# A nanobody against a bacterial NlpC/P60 family protein

An arginine on one of the target's helices stands out at this site, with a second arginine beside it and the chain's N-terminal stretch nearby. The target is a bacterial NlpC/P60 family protein, possibly just one domain of it, and the binder is a 123-residue nanobody. Every structure and change in binding described here is computed, and none is measured.

Target sequence: MSEFGAYIGIPWQEGAAGPDAYDCMSFVAEVQRRHFGIVMPRITIPDYDDVRQLVRLINGHAENEHWQMVAAPRHGDIVFIRHPAHYGVWLDVDGGGVLHCSRWAGVVFNSDSSWHTSGFGRKQYLRHRSRA

Starting nanobody: QVQLVESGGGLAKPGGSLRLSCVATGTIIRSYTTGWYRQAPGKDRELVAEIYPGGNTYYADSVKGRFTISRDDAKNAVYLQMSDLKSEDTAVYYCNIFGGLSRGRITKGENYWGQGTRVTVSS

Co-folded model of the target and the binder:
Amino acid sequence: MSEFGAYIGIPWQEGAAGPDAYDCMSFVAEVQRRHFGIVMPRITIPDYDDVRQLVRLINGHAENEHWQMVAAPRHGDIVFIRHPAHYGVWLDVDGGGVLHCSRWAGVVFNSDSSWHTSGFGRKQYLRHRSRA
Amino acid sequence: QVQLVESGGGLAKPGGSLRLSCVATGTIIRSYTTGWYRQAPGKDRELVAEIYPGGNTYYADSVKGRFTISRDDAKNAVYLQMSDLKSEDTAVYYCNIFGGLSRGRITKGENYWGQGTRVTVSS
């Protein structure tokens, strides 16, 4: 069942961690905690316009002893996008897609079937090792 | 049409206790994530505690061991028992319901807030 619709439209705000606004990573952390029982470490992003620094910070937390890259998504997997640098959560709802907090639209859901129109690049998937 | 009515706030001394109540009408809270948030002057609203449909709970680190969230399904109410109160607990406390069950689809969910109840902890 999907309880995720209540997030749709919550705005993006740099450094926000909910409930009234999120940034892309704090939103993923909220979803993982509430819906998947996974508490993620806090990530401090010093400059959201510094793409290189953001990618380094995300890789240091996303690809580690707790999360592994996988070839195909499963409900609750983290989605990492390098271009532009971004995070979301893959959900097995509406035929599969990504729930994420975008800088321009706040929280939205984008289906896999229409992902190519989203303005985001290729998705990479990360699965928590407790679910592997 | 959904209403959340908080009560139980007030003035307390450090080390004291208060019990907050939130009674919901217009929906059945057992099916949603429900919880307590707080907002101190000049700060963003922050999570205090949540209780999930299955009964599991989550607490902010700042309140673990001092606060307890509970839900009474028969009264359609959620409670926050606050013990060992500290000056940093001074805030307006808000009840929230969040979520909505939708079989296999992303649909508009519910995200409702009460009006808030003020807690002041001062010596």

Numbering runs sequentially along each chain and follows no antibody scheme. Mutations are always in the binder, and each variant is compared with the parent, the best design up to that point.

The arginine in question is the target's R34. In the starting model, binder E50 forms salt bridges with it and with R33, while binder Y37, Y52 and F98 also contact it. The binder's framework covers target P19 and pairs R45 with target D20. CDR3 runs along the target's N-terminus and reaches a hydrophobic patch beside target D94.

## CDR3 near the hydrophobic patch

K108→P replaces a CDR3 lysine that only grazes target G5. With the proline in place, predicted binding falls sharply. The model finds no reliable way to dock this variant. So light a contact hardly explains the loss, but proline restricts the backbone and lacks an amide hydrogen, which may disrupt the loop's shape. The lysine stays.

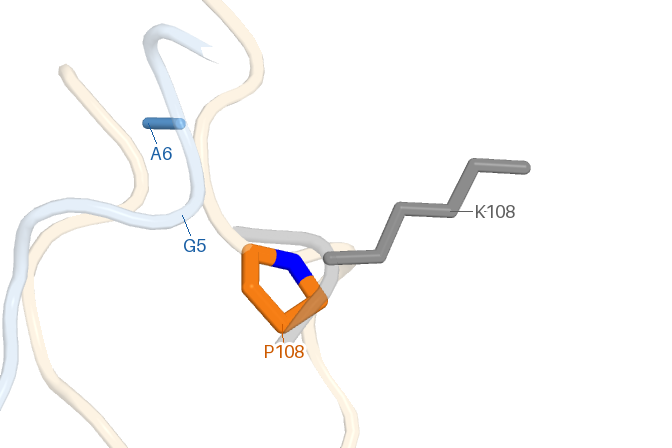
K108→P overlaid on the parent's pose near target G5 and A6, with the old side chain gray, the new one orange and target residues blue. Throughout, dashed lines are the polar contacts of just the one model drawn; the description keeps to bonds found in a majority of the models.

I106→L changes a CDR3 residue that nestles against target F4, I8, V93 and F109 and hydrogen bonds to D94 through its backbone. The mutation is predicted to weaken binding greatly, and no trustworthy placement emerges. Leucine has the same size and a similar hydrophobicity but branches one carbon farther out, so this patch probably selects for shape. Isoleucine is retained.

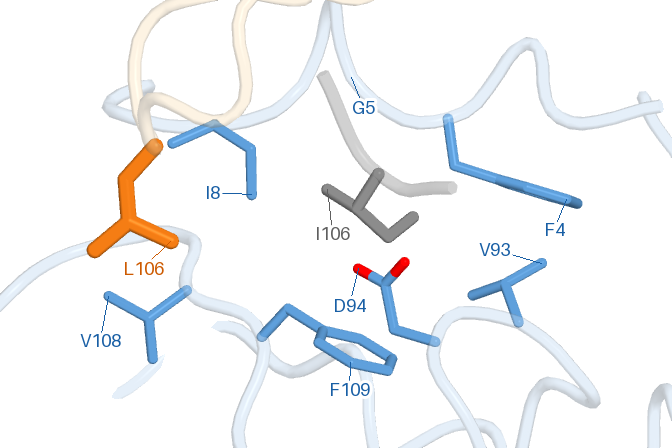
I106→L overlaid on the parent's pose among target F4, I8, V93, D94 and F109.

## CDR1 and the start of CDR3

T33→I alters a CDR1 threonine that just brushes target R34. Against the target, this variant is predicted to perform better than the parent. The isoleucine now rests against R34, and elsewhere binder R105 gains a salt bridge with target D94. An arginine offers a hydrocarbon stem as well as a charge, and a larger nonpolar neighbor plausibly covers it better. T33→I is carried forward.

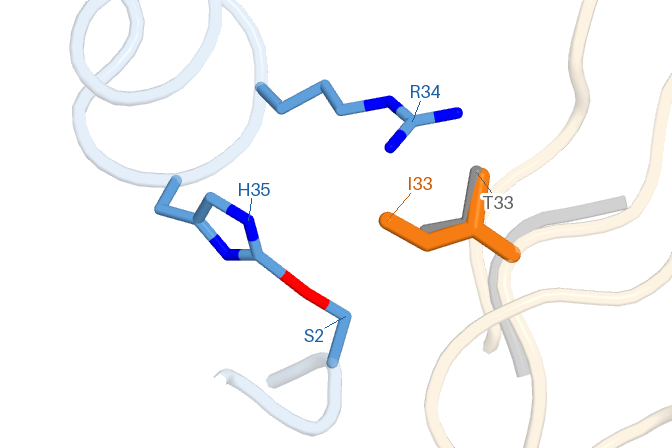
T33→I beside target S2, R34 and H35.

G100→N adds a side chain where CDR3 skims target M1, S2 and E3. The affinity prediction is a decline from the parent. This comes despite a new backbone-to-backbone hydrogen bond with target E3, so the contacts do not explain it. Glycine's flexibility may matter here, and it is kept.

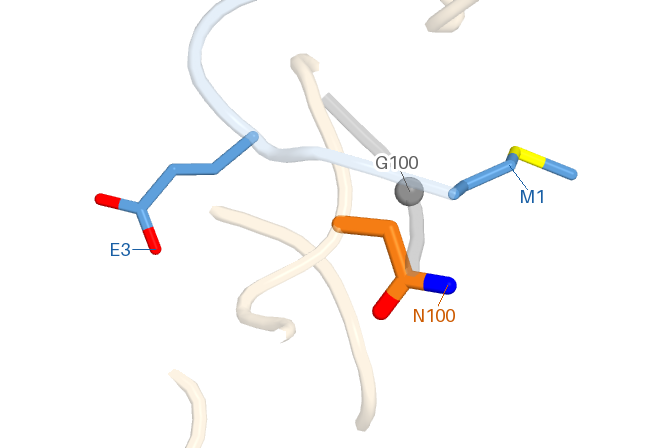
G100→N beside target M1 and E3.

F98→E replaces a CDR3 ring that lies against target A6, Y7 and R34. With glutamate in place, computed binding drops steeply, and the complex has no dependable arrangement. An acid might seem a good partner for R34, but it likely gives up nonpolar packing and puts a charge where water has poor access. The parent stands.

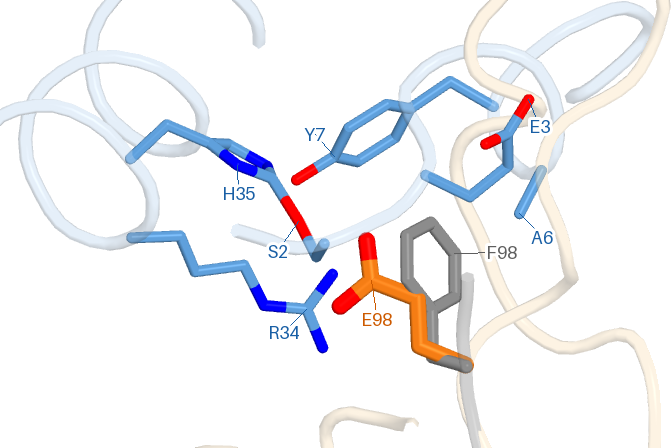
F98→E overlaid on the parent's pose near target E3, A6, Y7 and R34.

S31→L changes a CDR1 serine with no consistent target contact. The mutation leaves predicted binding about as it is. Leucine makes no lasting contact either, so the position seems to lie outside the interface. The salt bridge between binder R105 and target D94 disappears, which suggests that it contributes little. The mutation is not adopted.

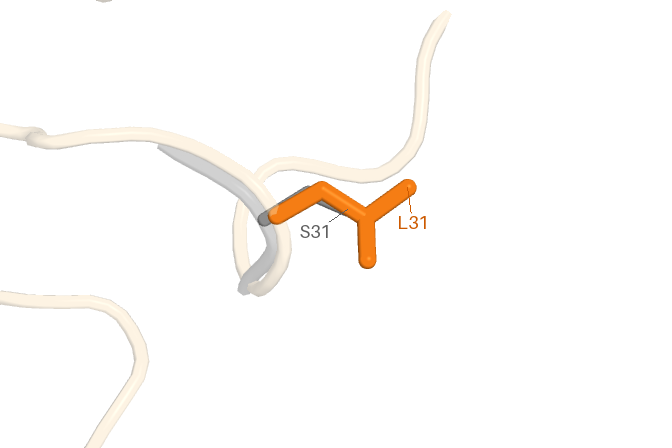
S31→L, with no target residue close enough to be drawn.

## Around the arginine pair and the tip of CDR3

Y52→L + E110→A changes two loops. In CDR2, Y52 hydrogen bonds to target R33 and leans on R34, while E110 in CDR3 only grazes target A6. Against the target, the double variant is predicted to outperform the parent. L52 touches R34 lightly, A110 still grazes A6, and binder G104 loses its backbone hydrogen bond with target D94. These contacts do not account for the gain. Removing an acid near the target's E3 could help, but neither mutation is tested alone, so neither can take the credit. Both are carried forward.

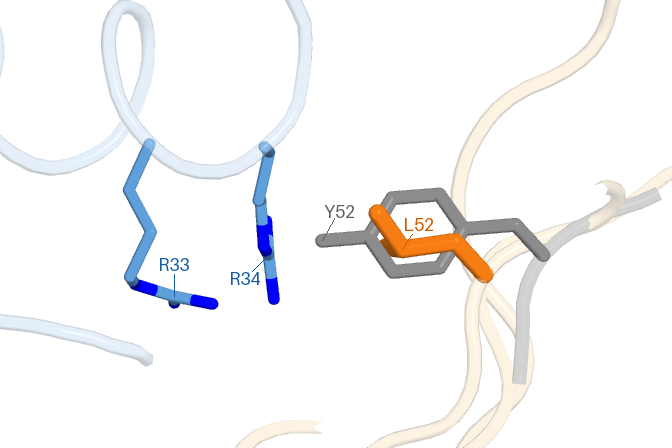
Y52→L beside target R33 and R34.

G104→R replaces a CDR3 glycine that now only brushes target V93 and D94. The affinity prediction is an improvement over the parent. The backbone-to-backbone hydrogen bond with D94 returns, although the arginine forms no salt bridge. A less flexible residue may steady the loop, and a positive charge may suit the acidic surroundings. R104 joins the parent.

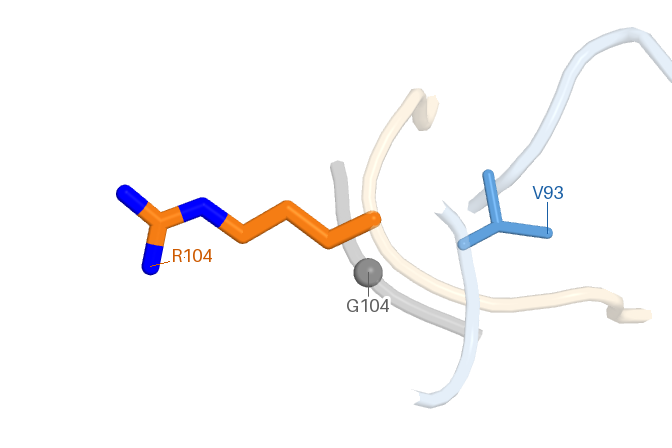
G104→R beside target V93.

I33→E revisits the CDR1 residue resting on target R34. With this mutation in place, predicted binding falls a long way. The glutamate still lies against R34, and binder F98 picks up contact with that arginine, but the new carboxylate sits close to target E3. Repulsion between the two acids is a likely cause, and no salt bridge with R34 offsets it. Of the three residues tried here, the nonpolar isoleucine fares best, and it stays.

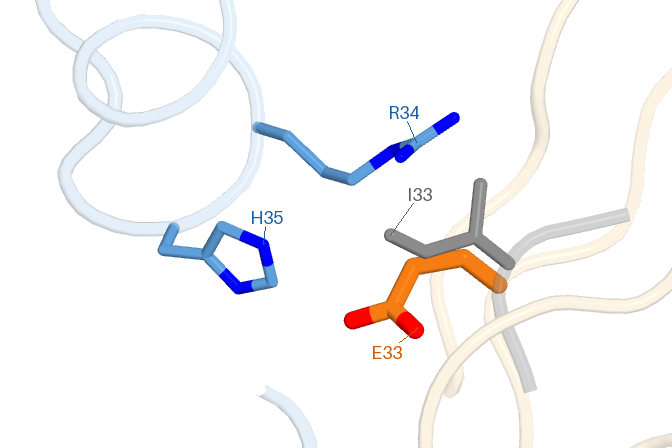
I33→E beside target R34 and H35.

Y58→L changes a CDR2 tyrosine that sits against target R33. The mutation is predicted to weaken binding. Leucine keeps the contact, so the difference may lie in its quality: an aromatic ring offers arginine a flat face and a cation–π attraction that leucine cannot. Tyrosine is retained.

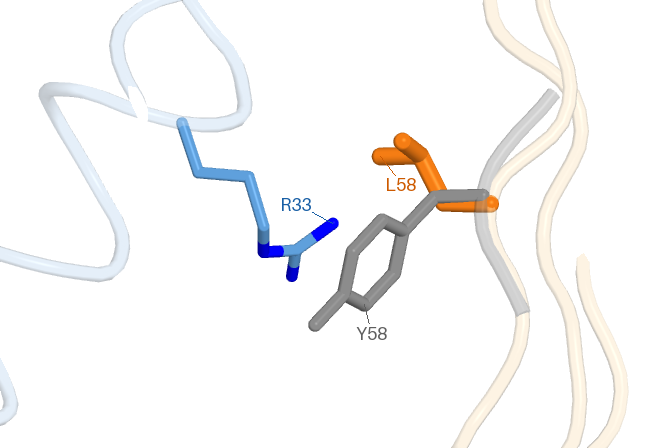
Y58→L beside target R33.

F98→D returns to the CDR3 phenylalanine, which in this parent rests on target A6 and Y7. Against the target, the variant is predicted to do far worse than the parent, and it cannot be placed with confidence. Aspartate fares as poorly as the longer glutamate, which supports the idea that this surface suits a nonpolar ring better than an acid. F98 stays.

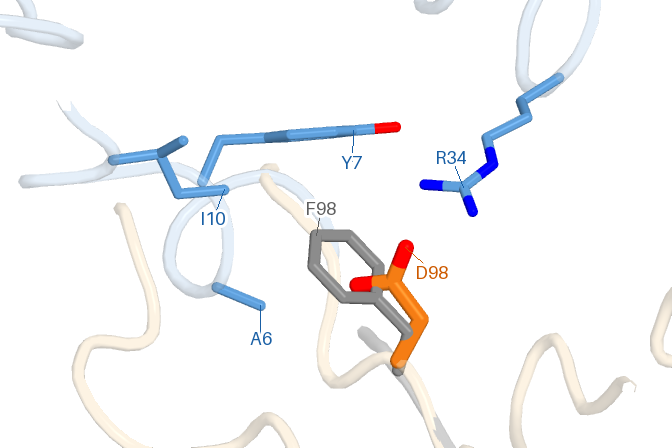
F98→D overlaid on the parent's pose near target A6, Y7, I10 and R34.

## CDR3 along the target's N-terminus

R103→S shortens a CDR3 arginine in glancing contact with target M1, S2, E3, D92 and V93. Predicted affinity improves on the parent. Serine only brushes S2 and V93, but binder F98 gains packing with target I10, and binder L101 gains a backbone-to-backbone hydrogen bond with target E3. The arginine had no salt bridge with either nearby acid, and removing its bulk may let the loop settle closer. S103 is carried forward.

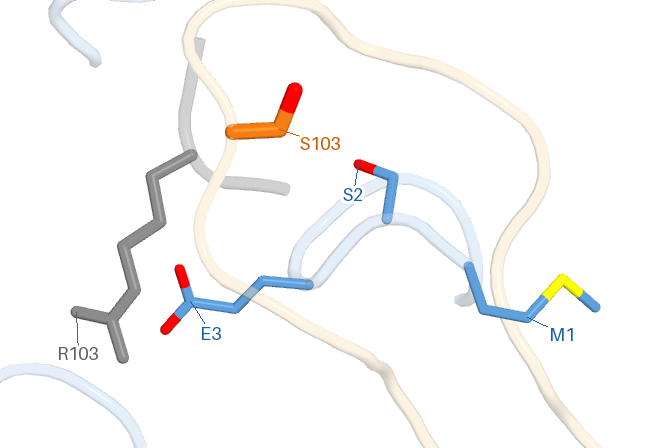
R103→S beside target M1, S2 and E3.

L101→T changes a residue whose backbone hydrogen bonds to the backbones of target M1 and E3. With threonine in place, modelled binding falls heavily, and no credible docking is found. Threonine could in principle make the same bonds, so the contacts leave the loss unexplained. Branching next to the backbone may favor a different loop conformation. Leucine is kept.

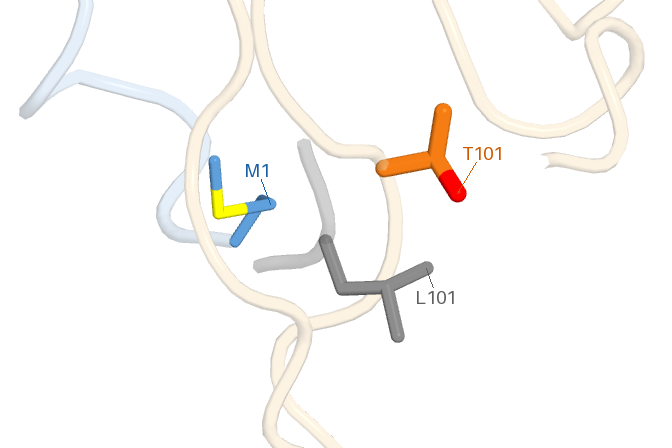
L101→T overlaid on the parent's pose beside target M1.

F98→L + R104→L alters two CDR3 positions. F98 covers target A6, Y7 and I10, and R104 pairs its backbone with that of target D94. Together the mutations are predicted to weaken binding severely. The nanobody shifts: L98 reaches A6 and Y7 but not I10, and L104 has no persistent contact. Binder L101 loses both bonds to the N-terminus, and binder Y37 loses its hydrogen bond to target R34. New contacts, from binder N111 to target P19 and from binder W113 to target D20, apparently do not compensate. The loss cannot be assigned to either mutation alone, and both are dropped.

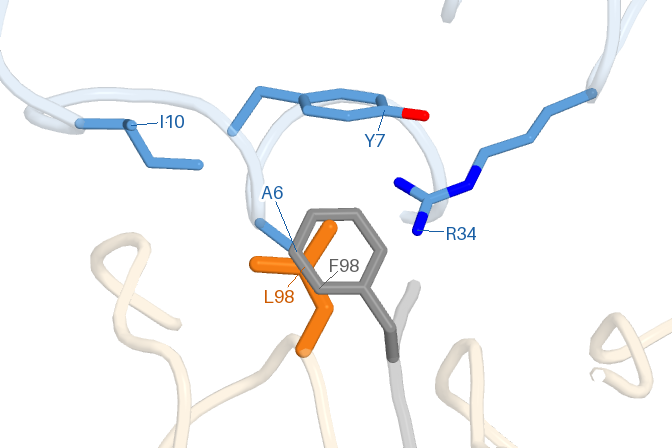
F98→L beside target A6, Y7, I10 and R34.

G99→K puts a long side chain where CDR3 passes lightly over target M1, S2, E3 and A6. Against the target, this variant is predicted to fall far below the parent. The model settles on no convincing complex. Although E3 offers an opposite charge, there is probably too little room for lysine, or the loop needs a bend that glycine allows. G99 stays.

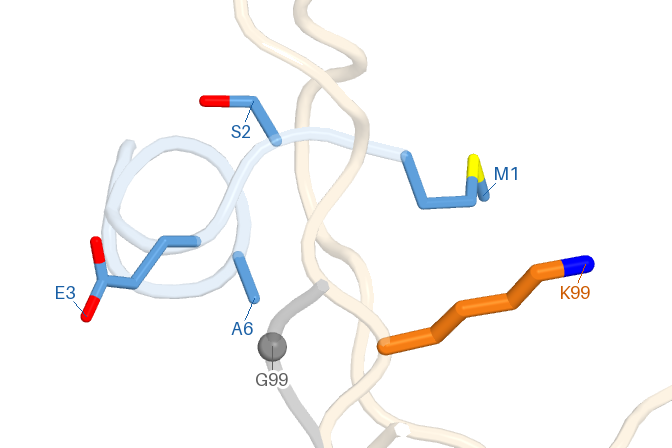
G99→K overlaid on the parent's pose near target M1, S2, E3 and A6.

R105→T + K108→R changes two CDR3 residues that both hydrogen bond to target S2 through their backbones. Predicted affinity shows no real departure from the parent. Both bonds survive, as is reasonable for contacts that do not use the binder's side chains. The positions appear tolerant of these replacements, though opposing effects could cancel. Unlike proline, arginine at 108 leaves an ordinary backbone. The parent is unchanged.

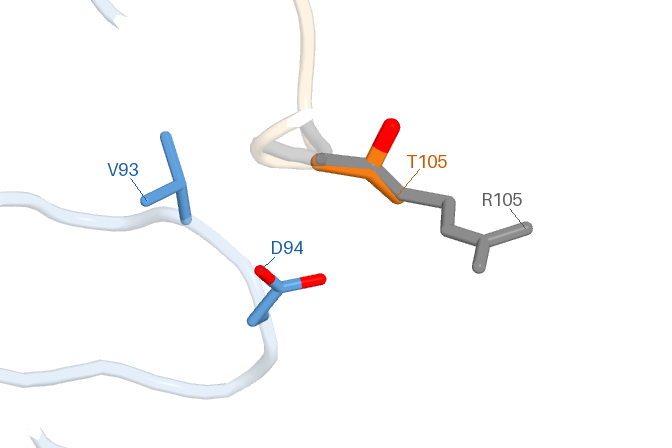
R105→T beside target V93 and D94.

G109→I enlarges a CDR3 glycine that skims target M1, S2, G5 and A6. With isoleucine in place, predicted binding falls sharply. The new side chain presses on G5 and A6, but the nanobody moves, and backbone hydrogen bonds are lost from binder L101 to target M1 and E3 and from binder R104 to target D94. The added bulk seems to wedge the loop out of position, so glycine is kept.

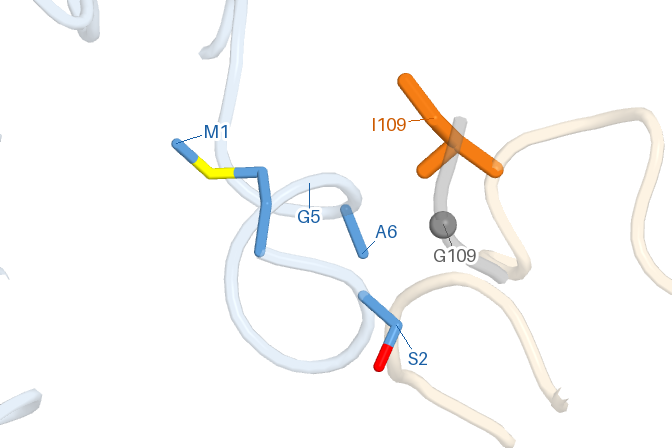
G109→I beside target M1, S2, G5 and A6.

## What the target asks of a binder

The best design carries T33→I + Y52→L + R103→S + G104→R + E110→A. It is predicted to bind far better than the starting nanobody, and its interface is modelled with confidence.

Final nanobody: QVQLVESGGGLAKPGGSLRLSCVATGTIIRSYITGWYRQAPGKDRELVAEILPGGNTYYADSVKGRFTISRDDAKNAVYLQMSDLKSEDTAVYYCNIFGGLSSRRITKGANYWGQGTRVTVSS

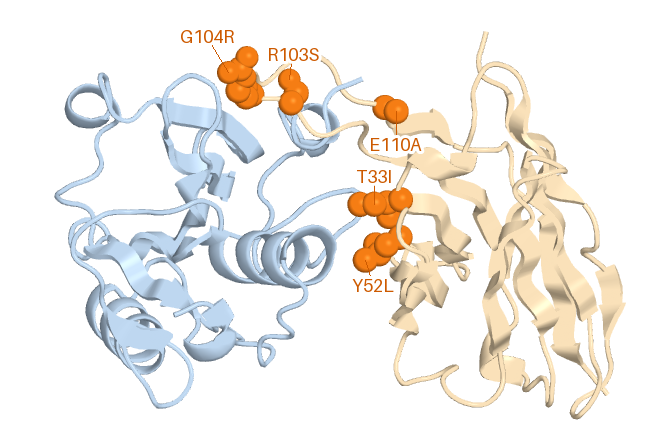
The whole final complex, with the target pale blue, the binder pale orange and side chains that differ from the start shown as orange spheres.

Around target R33 and R34, the predictions favor a nonpolar isoleucine at binder position 33 and an aromatic ring at 58. Binder E50 supplies the salt bridges and Y37 a hydrogen bond, while Y37, W113 and R45 meet target P19 and D20. Those four binder residues are never mutated, so their importance is inferred from structure alone. L52 and A110 are supported only as a pair.

In CDR3, the predictions favor phenylalanine at 98 against target A6, Y7 and I10, and isoleucine at 106 against target I8, V93 and F109. Much of the remaining contact uses the binder's backbone, from positions 101, 105 and 108 to the target's N-terminus and from 104 and 106 to target D94. That arrangement does best with glycines at 99, 100 and 109, leucine at 101, a small serine at 103 and arginine at 104.

The predictions argue against acids at binder positions 33 and 98, even with an arginine nearby. They also disfavor proline at 108, threonine at 101, leucine at 58 or 106, and added bulk where CDR3 lies close along the target's N-terminus.